An aspartate sits on a loop of the target, a C-type lysozyme inhibitor domain-containing protein, with a glutamate next door and a leucine and a tyrosine close by. The site thus offers negative charge beside an oily surface, and our 73-residue minibinder meets it with two helices. Every structure and outcome here is a computer prediction, untested by experiment.

Target sequence: MKKLLAVFILALAPIALQAQDKPFCNLYGSFFKSPTKQGADYWVYVEKESDAFADMLIFEEENKLYADEPGVWFFVDNKGLADYSIFFTKDKSEADFTIYFTDSPTFAGCK

Starting binder: SKLKEIVEEILPILNPQIEAYRITRRLIKRAKAATGSGEIKEKLDEIEKELVAEKQIVMDIKEALVDLHDELN

Predicted complex (target, then binder):
């Protein structure tokens, strides 16, 4: 298995530079719930009643090792461990995007 | 402090490594979905298990460095 690690290290640099059309659609990994708007990378409104108007479906992953696909989010309690910070706003009109939590990772992602 | 600055230089080196494990795992999952061979799926499962074990080591190192950084504040 050590042979596969060497190959993967050499492949890292080009992937990190790719641009994206809708940056929130590709969010995954570790997330910190910011208590303030100023400290957050994104302001997000959570739809509670229906996924019909949500921009993105989110599956809350419980294992840090498996938040590897768009819309699969693992929440952390320390901002230093987070890839992103999110302020959950109560005002939909100021949100950068809206989400609905799904109970299946196969539904996670942008519509 | 000088020590805190060094930790702050190490942490951004680890983030691309963690991201590479995520991308690789996604590609392995796609390969498993693309094959009809049970034998190939089993080999890909073994490779994925090794990848996840390596990812955990790197993420544990990052956690230790974040803990150290917090102690230096």
């Amino acid at each position: 298995m050590k042979k596969l690690l060497a190959v993967f290290i050499l492949a890292l640099a080009p992937i990190a530079l790719q641009a994206q059309d809708k940056p929130f659609c590709n969010l995954y990994g570790s997330f910190f719930k910011s208590p303030t708007k100023q400290g957050a990378d994104y302001w997000v409104y959570v739809e509670k009643e229906s996924d019909a108007f949500a921009d993105m479906l989110i599956f809350e992953e419980e294992n840090k090792l498996y938040a590897d696909e768009p819309g699969v989010w693992f929440f952390v309690d320390n901002k230093g461990l987070a890839d992103y910070s999110i302020f959950f706003t109560k005002d939909k009109s100021e949100a950068d995007f809206t989400i609905y939590f799904t109970d299946s990772p196969t539904f996670a992602g942008c519509k | 402090s000088k020590l805190k600055e060094i930790v702050e230089e190490i942490l951004p080196i680890l983030n691309p490594q963690i991201e590479a494990y995520r991308i690789t795992r996604r590609l392995i999952k796609r390969a498993k979905a693309a094959t009809g061979s049970g034998e190939i799926k089993e080999k890909l499962d073994e490779i994925e298990k090794e990848l996840v074990a390596e990812k955990q080591i790197v993420m544990d190192i990052k956690e230790a460095l974040v803990d150290l950084h917090d102690e230096l504040n």

That aspartate is the target's Asp68. From the binder's first helix, Arg22 and Arg25 form salt bridges with it, while Arg26 hydrogen-bonds to its backbone. The second helix adds a bridge from Lys55 and lies along the target's Lys64, Leu65, Tyr66 and Leu81. A script chooses the edits, and each variant is built on the best design so far, called the template.

Should p.Met59Trp be adopted, the target is expected to be held about equally tightly. Binder Met59 rests against target Lys64, and the broader tryptophan also reaches the target's Ser30 and Leu81. The extra contact brings no clear gain here, so the template stays.

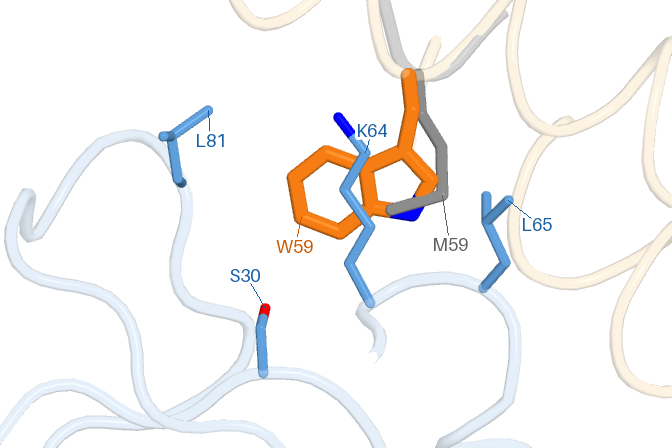
The p.Met59Trp edit, with the old side chain gray, the new one orange, and target Ser30, Lys64, Leu65 and Leu81 blue. Here and below, any dashes link polar atoms that lie close in one sampled model; the text goes by what most predictions agree on, which may be fewer bonds.

With p.Arg25Pro and p.Met59Ile on the binder, predicted binding is far down against the template. Binder Arg25 normally touches target Tyr66 and pairs with Asp68, while Met59 meets target Lys64. The variant has no reliable placement. Proline removes a charge and tends to break helices, making it the likelier culprit, though the edits are not separated.

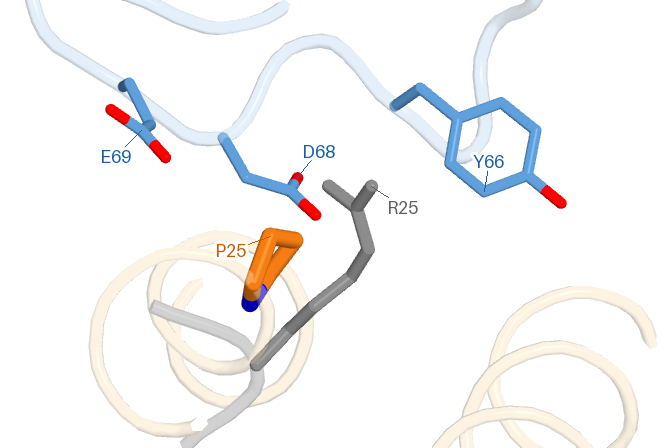
The p.Arg25Pro edit, overlaid on the earlier pose, with target Tyr66, Asp68 and Glu69.

The prediction for p.Thr24Arg reads strongly affinity-reducing. Thr24, on the binder's first helix, makes no steady contact with the target, yet with arginine there the complex becomes uncertain. The contacts do not explain why.

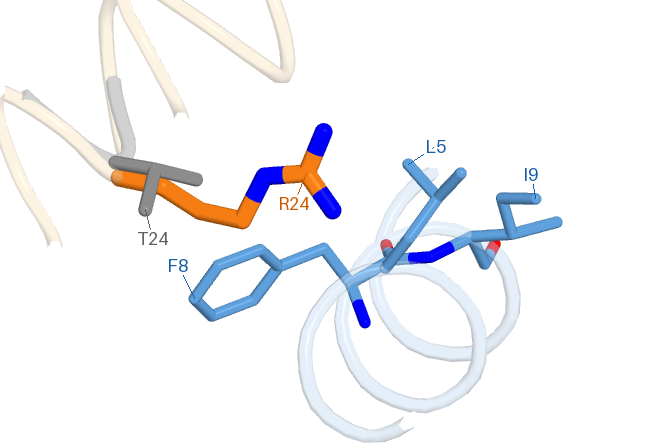
The p.Thr24Arg edit, overlaid on the earlier pose, with target Leu5, Phe8 and Ile9.

Should p.Ile47Arg be adopted, the modelled grip will be far weaker. Ile47, on the binder's second helix, also lacks a lasting target contact, and the variant finds no convincing docking position. Swapping a hydrophobic side chain for a charged one may disturb the binder's own packing.

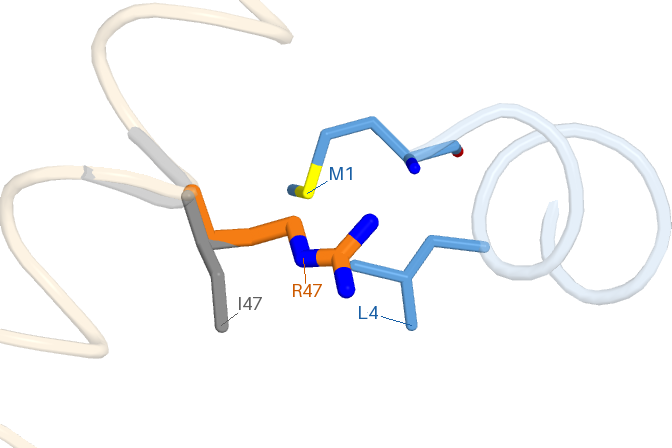
The p.Ile47Arg edit, overlaid on the earlier pose, with target Met1 and Leu4.

Put p.Lys55Trp and p.Met59Tyr on the binder, and computed binding falls far below the template's. Binder Lys55 lies against target Leu65, hydrogen-bonds to its backbone and pairs with Asp68. Tryptophan cannot keep that salt bridge, and two large rings a helical turn apart may crowd each other, but the variant's placement is too uncertain to tell.

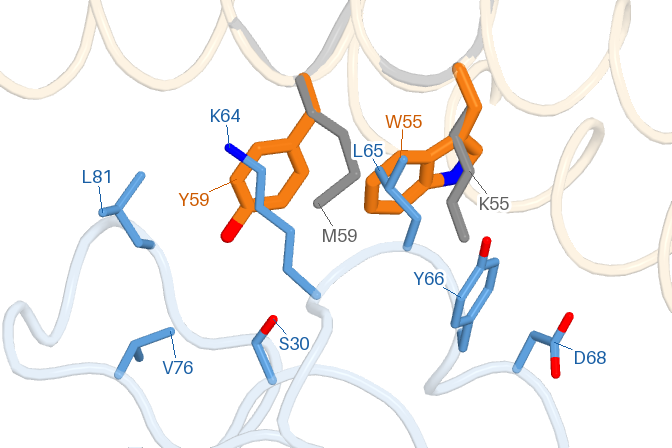
The p.Lys55Trp and p.Met59Tyr edits, with target Ser30, Lys64, Leu65, Tyr66, Asp68, Val76 and Leu81.

For p.Ala20Glu with p.Tyr21Val, the computed verdict is sharply affinity-reducing. Neither original residue on the binder's first helix steadily touches the target, and no dependable complex emerges afterward. Valine's modest taste for helices, or a new charge in a tight space, might unsettle the fold.

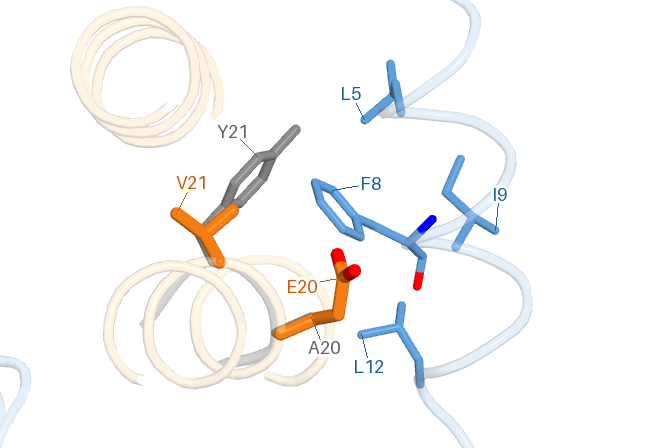
The p.Ala20Glu and p.Tyr21Val edits, overlaid on the earlier pose, with target Leu5, Phe8, Ile9 and Leu12.

Adopt p.Val66Tyr, and the target is predicted to be held much more weakly. The binder's Val66 nestles against target Gly80 and Leu81, whereas the tyrosine variant cannot be placed with confidence. Glycine lets a neighbouring helix come close, so there may be no room for a ring.

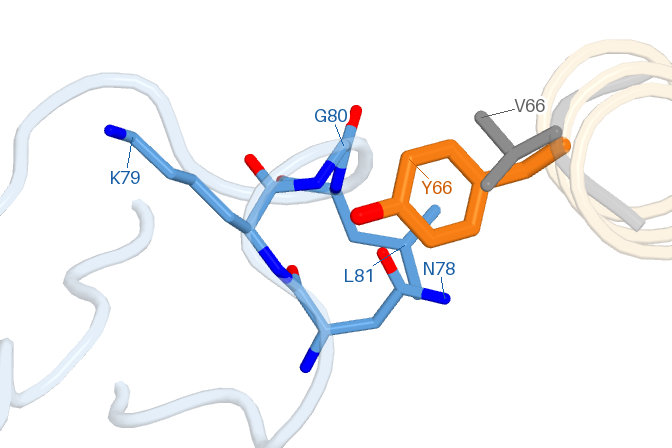
The p.Val66Tyr edit, overlaid on the earlier pose, with target Asn78, Lys79, Gly80 and Leu81.

With p.Gly38Ser and p.Val52Leu on the binder, predicted binding is up against the template. Binder Val52 touches target Leu65 and Tyr66, while its replacement touches only Tyr66. Binder position 38 has no steady target contact either way. Leucine may fit the aromatic ring better, or replacing glycine may steady the helix. Both edits go into the new template.

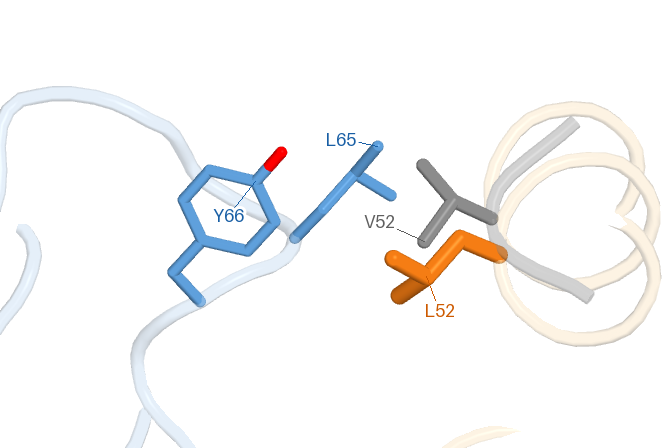
The p.Val52Leu edit, with target Leu65 and Tyr66.

The prediction for p.Glu54Gln with p.Lys55Tyr is affinity-reducing. Binder position 54 stays out of steady contact. Tyr55 still leans on target Leu65 but gives up lysine's backbone hydrogen bond and its bridge to target Asp68. That aspartate also loses its bridge to binder Arg22 and its packing with Arg26. Gains elsewhere, including a bridge to it from binder Lys29, apparently fail to compensate.

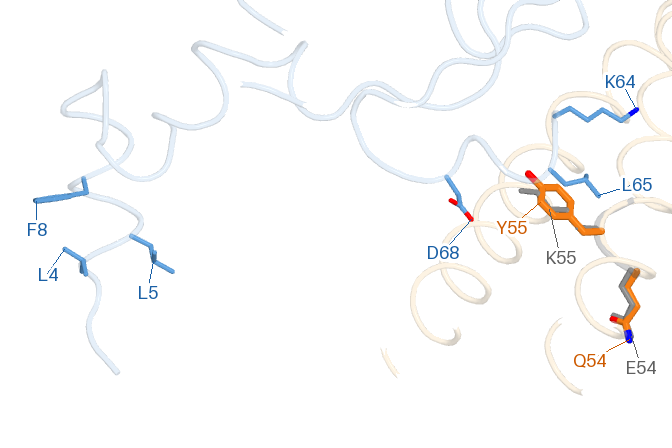
The p.Lys55Tyr and p.Glu54Gln edits, with target Leu4, Leu5, Phe8, Lys64, Leu65 and Asp68.

Should p.Arg25Phe and p.Glu50Trp be adopted, the expected hold will be far weaker. Binder Glu50 has no regular partner on the target, whereas Arg25 engages the target's Tyr66 and Asp68. Phenylalanine could pack against a ring but cannot pair with an acid. That plausibly explains why no trustworthy complex appears, though the tryptophan may contribute.

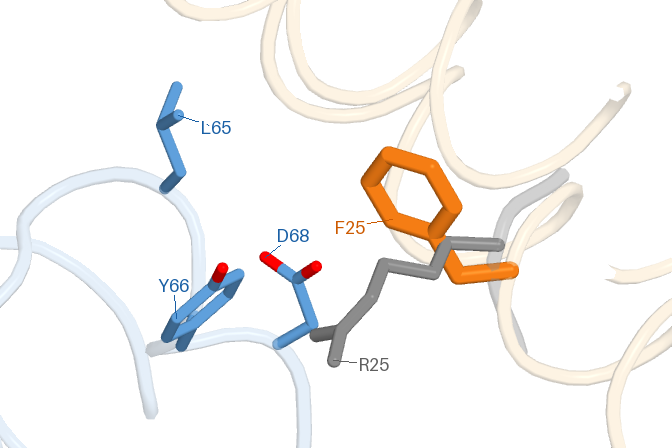
The p.Arg25Phe edit, overlaid on the earlier pose, with target Leu65, Tyr66 and Asp68.

With p.Tyr21Phe and p.Lys29Arg on the binder, modelled binding drops far below the template's. Binder position 29 keeps its salt bridge to target Glu69, and position 21 still makes no steady contact. Both swaps are chemically conservative, and the contacts leave the large loss unexplained.

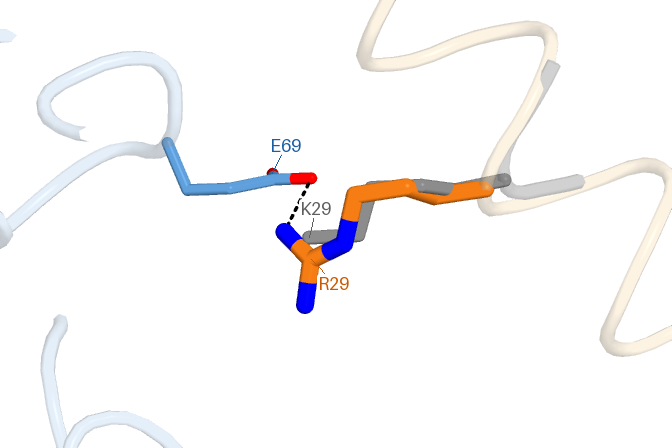
The p.Lys29Arg edit, with target Glu69.

For p.Glu9Lys with p.Lys55Met, the computed verdict is affinity-enhancing. Binder position 9 has no stable target contact before or after. Met55 keeps the packing against target Leu65, sheds lysine's polar contacts, and the binder shifts. Its Lys29 now pairs with target Asp68, its Arg30 with Glu69, and its Leu52 reaches Leu65. Meanwhile binder Arg22 loses its bridge to Asp68, and Arg26 loses its packing there and its hydrogen bond to target Tyr28.

The tyrosine variant shows some of the same rearrangements, so flexible methionine may simply fit better, although the effect of p.Glu9Lys cannot be separated. Both edits join the template.

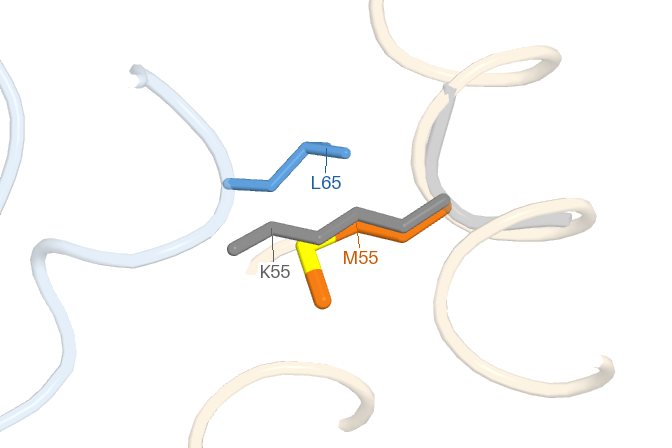
The p.Lys55Met edit, with the old binder overlaid on the new pose, beside target Leu65.

Adopt p.Glu54Asp and p.Val66Asp, and the predicted grip is much weaker. Binder Glu54 only grazes target Lys2, but Val66 covers the target's Gly80 and Leu81. The variant has no convincing bound arrangement. Burying a charge on that nonpolar patch is probably costly, and aspartate is also a poor helix former at either position.

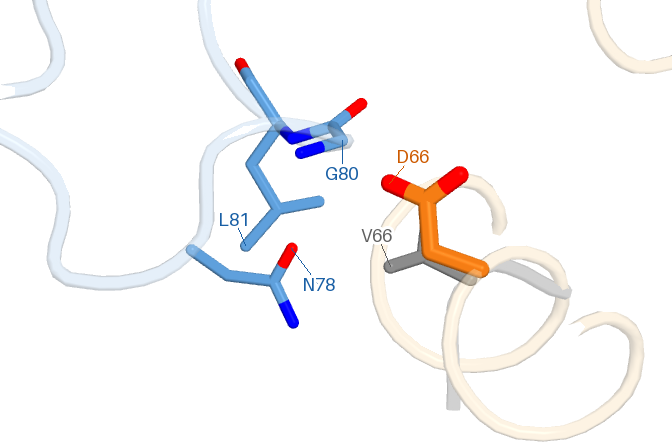
The p.Val66Asp edit, overlaid on the earlier pose, with target Asn78, Gly80 and Leu81.

With p.Arg26Leu on the binder, computed binding is steeply down against the template. Binder Arg26 hydrogen-bonds to the backbone of target Asp68 and rests against Glu69. Leucine's side chain offers neither a hydrogen bond donor nor a positive charge to this acidic loop, which is likely why the docking becomes uncertain.

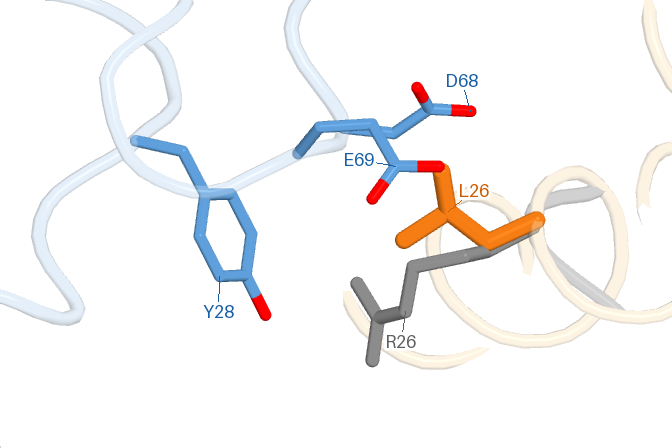
The p.Arg26Leu edit, overlaid on the earlier pose, with target Tyr28, Asp68 and Glu69.

The prediction for p.Met55Arg reads strongly affinity-reducing. Binder Met55 lies against target Leu65, and the arginine variant has no reliable placement. Since lysine is tolerated here in earlier templates, charge alone is an unlikely explanation. Arginine's broad, polar tip may suit the shifted interface poorly.

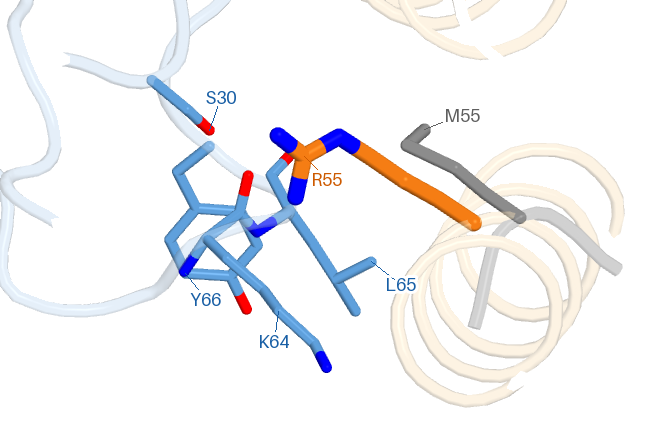
The p.Met55Arg edit, overlaid on the earlier pose, with target Ser30, Lys64, Leu65 and Tyr66.

Should p.Met59Trp be adopted on the current template, the target is expected to be held more tightly. Binder Met59 now touches target Lys64 and Leu65, and tryptophan keeps both while adding Ser30 and Leu81. Binder Arg26 regains its hydrogen bond to target Tyr28, though binder Asp60 loses its bridge to Lys64. The same edit makes little difference on the starting design, so the intervening changes may seat the ring better. This time it is kept.

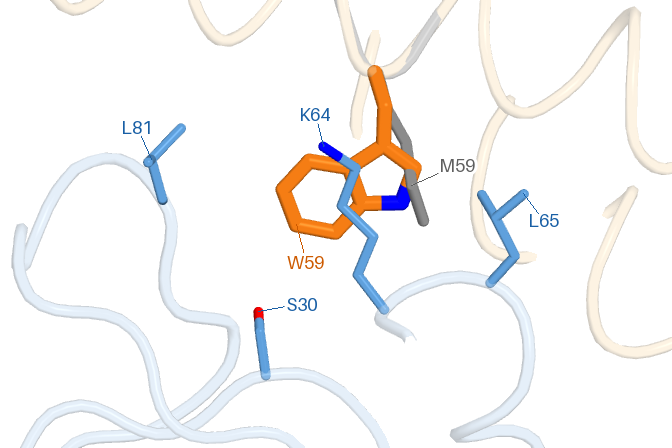
The p.Met59Trp edit, with target Ser30, Lys64, Leu65 and Leu81.

That variant is the best overall, carrying p.Glu9Lys, p.Gly38Ser, p.Val52Leu, p.Lys55Met and p.Met59Trp. Its interface is modelled with confidence, and it is predicted to bind far better than the start.

Final binder: SKLKEIVEKILPILNPQIEAYRITRRLIKRAKAATGSSEIKEKLDEIEKELLAEMQIVWDIKEALVDLHDELN

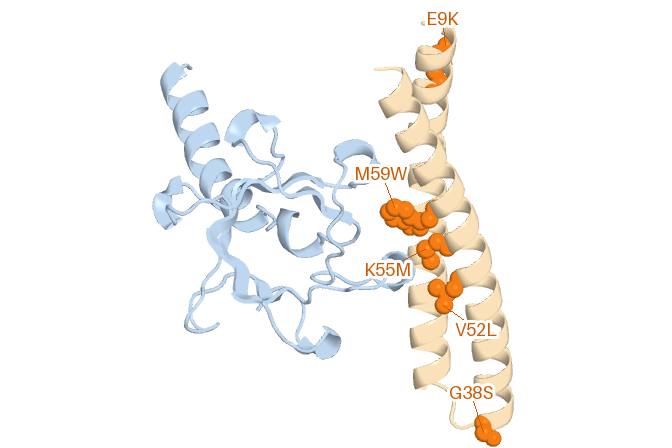
The whole final complex, with the target pale blue, the binder pale orange and side chains that differ from the start as orange spheres.

So what does this target want? On the binder's first helix, the predictions favor long, positive side chains facing the target's Asp68 and Glu69: Arg25, Arg26, Lys29 and Arg30. The evidence is cleanest for Arg26, the only one edited alone. Nearby, binder Arg22 pairs with target Asp83, and binder Glu19 hydrogen-bonds to target Tyr28.

On the second helix, they favor a hydrophobic strip over the target's Leu65, Tyr66 and Leu81: leucine at binder position 52, methionine at 55, a compact valine at 66 and, once the other edits are in place, tryptophan at 59. The leucine and methionine each arrive with a companion edit, so their individual worth is less certain. Binder Glu63 and Asp70 add polar contacts to target Lys64 and Asn78, though no variant tests them.

The predictions argue against removing the binder's arginines at 25 and 26, placing a ring or an acid at 66, or putting arginine or an aromatic residue at 55. They also urge care at binder positions 20, 21, 24 and 47, where edits accompany large predicted losses even though the original residues make no steady contact with the target.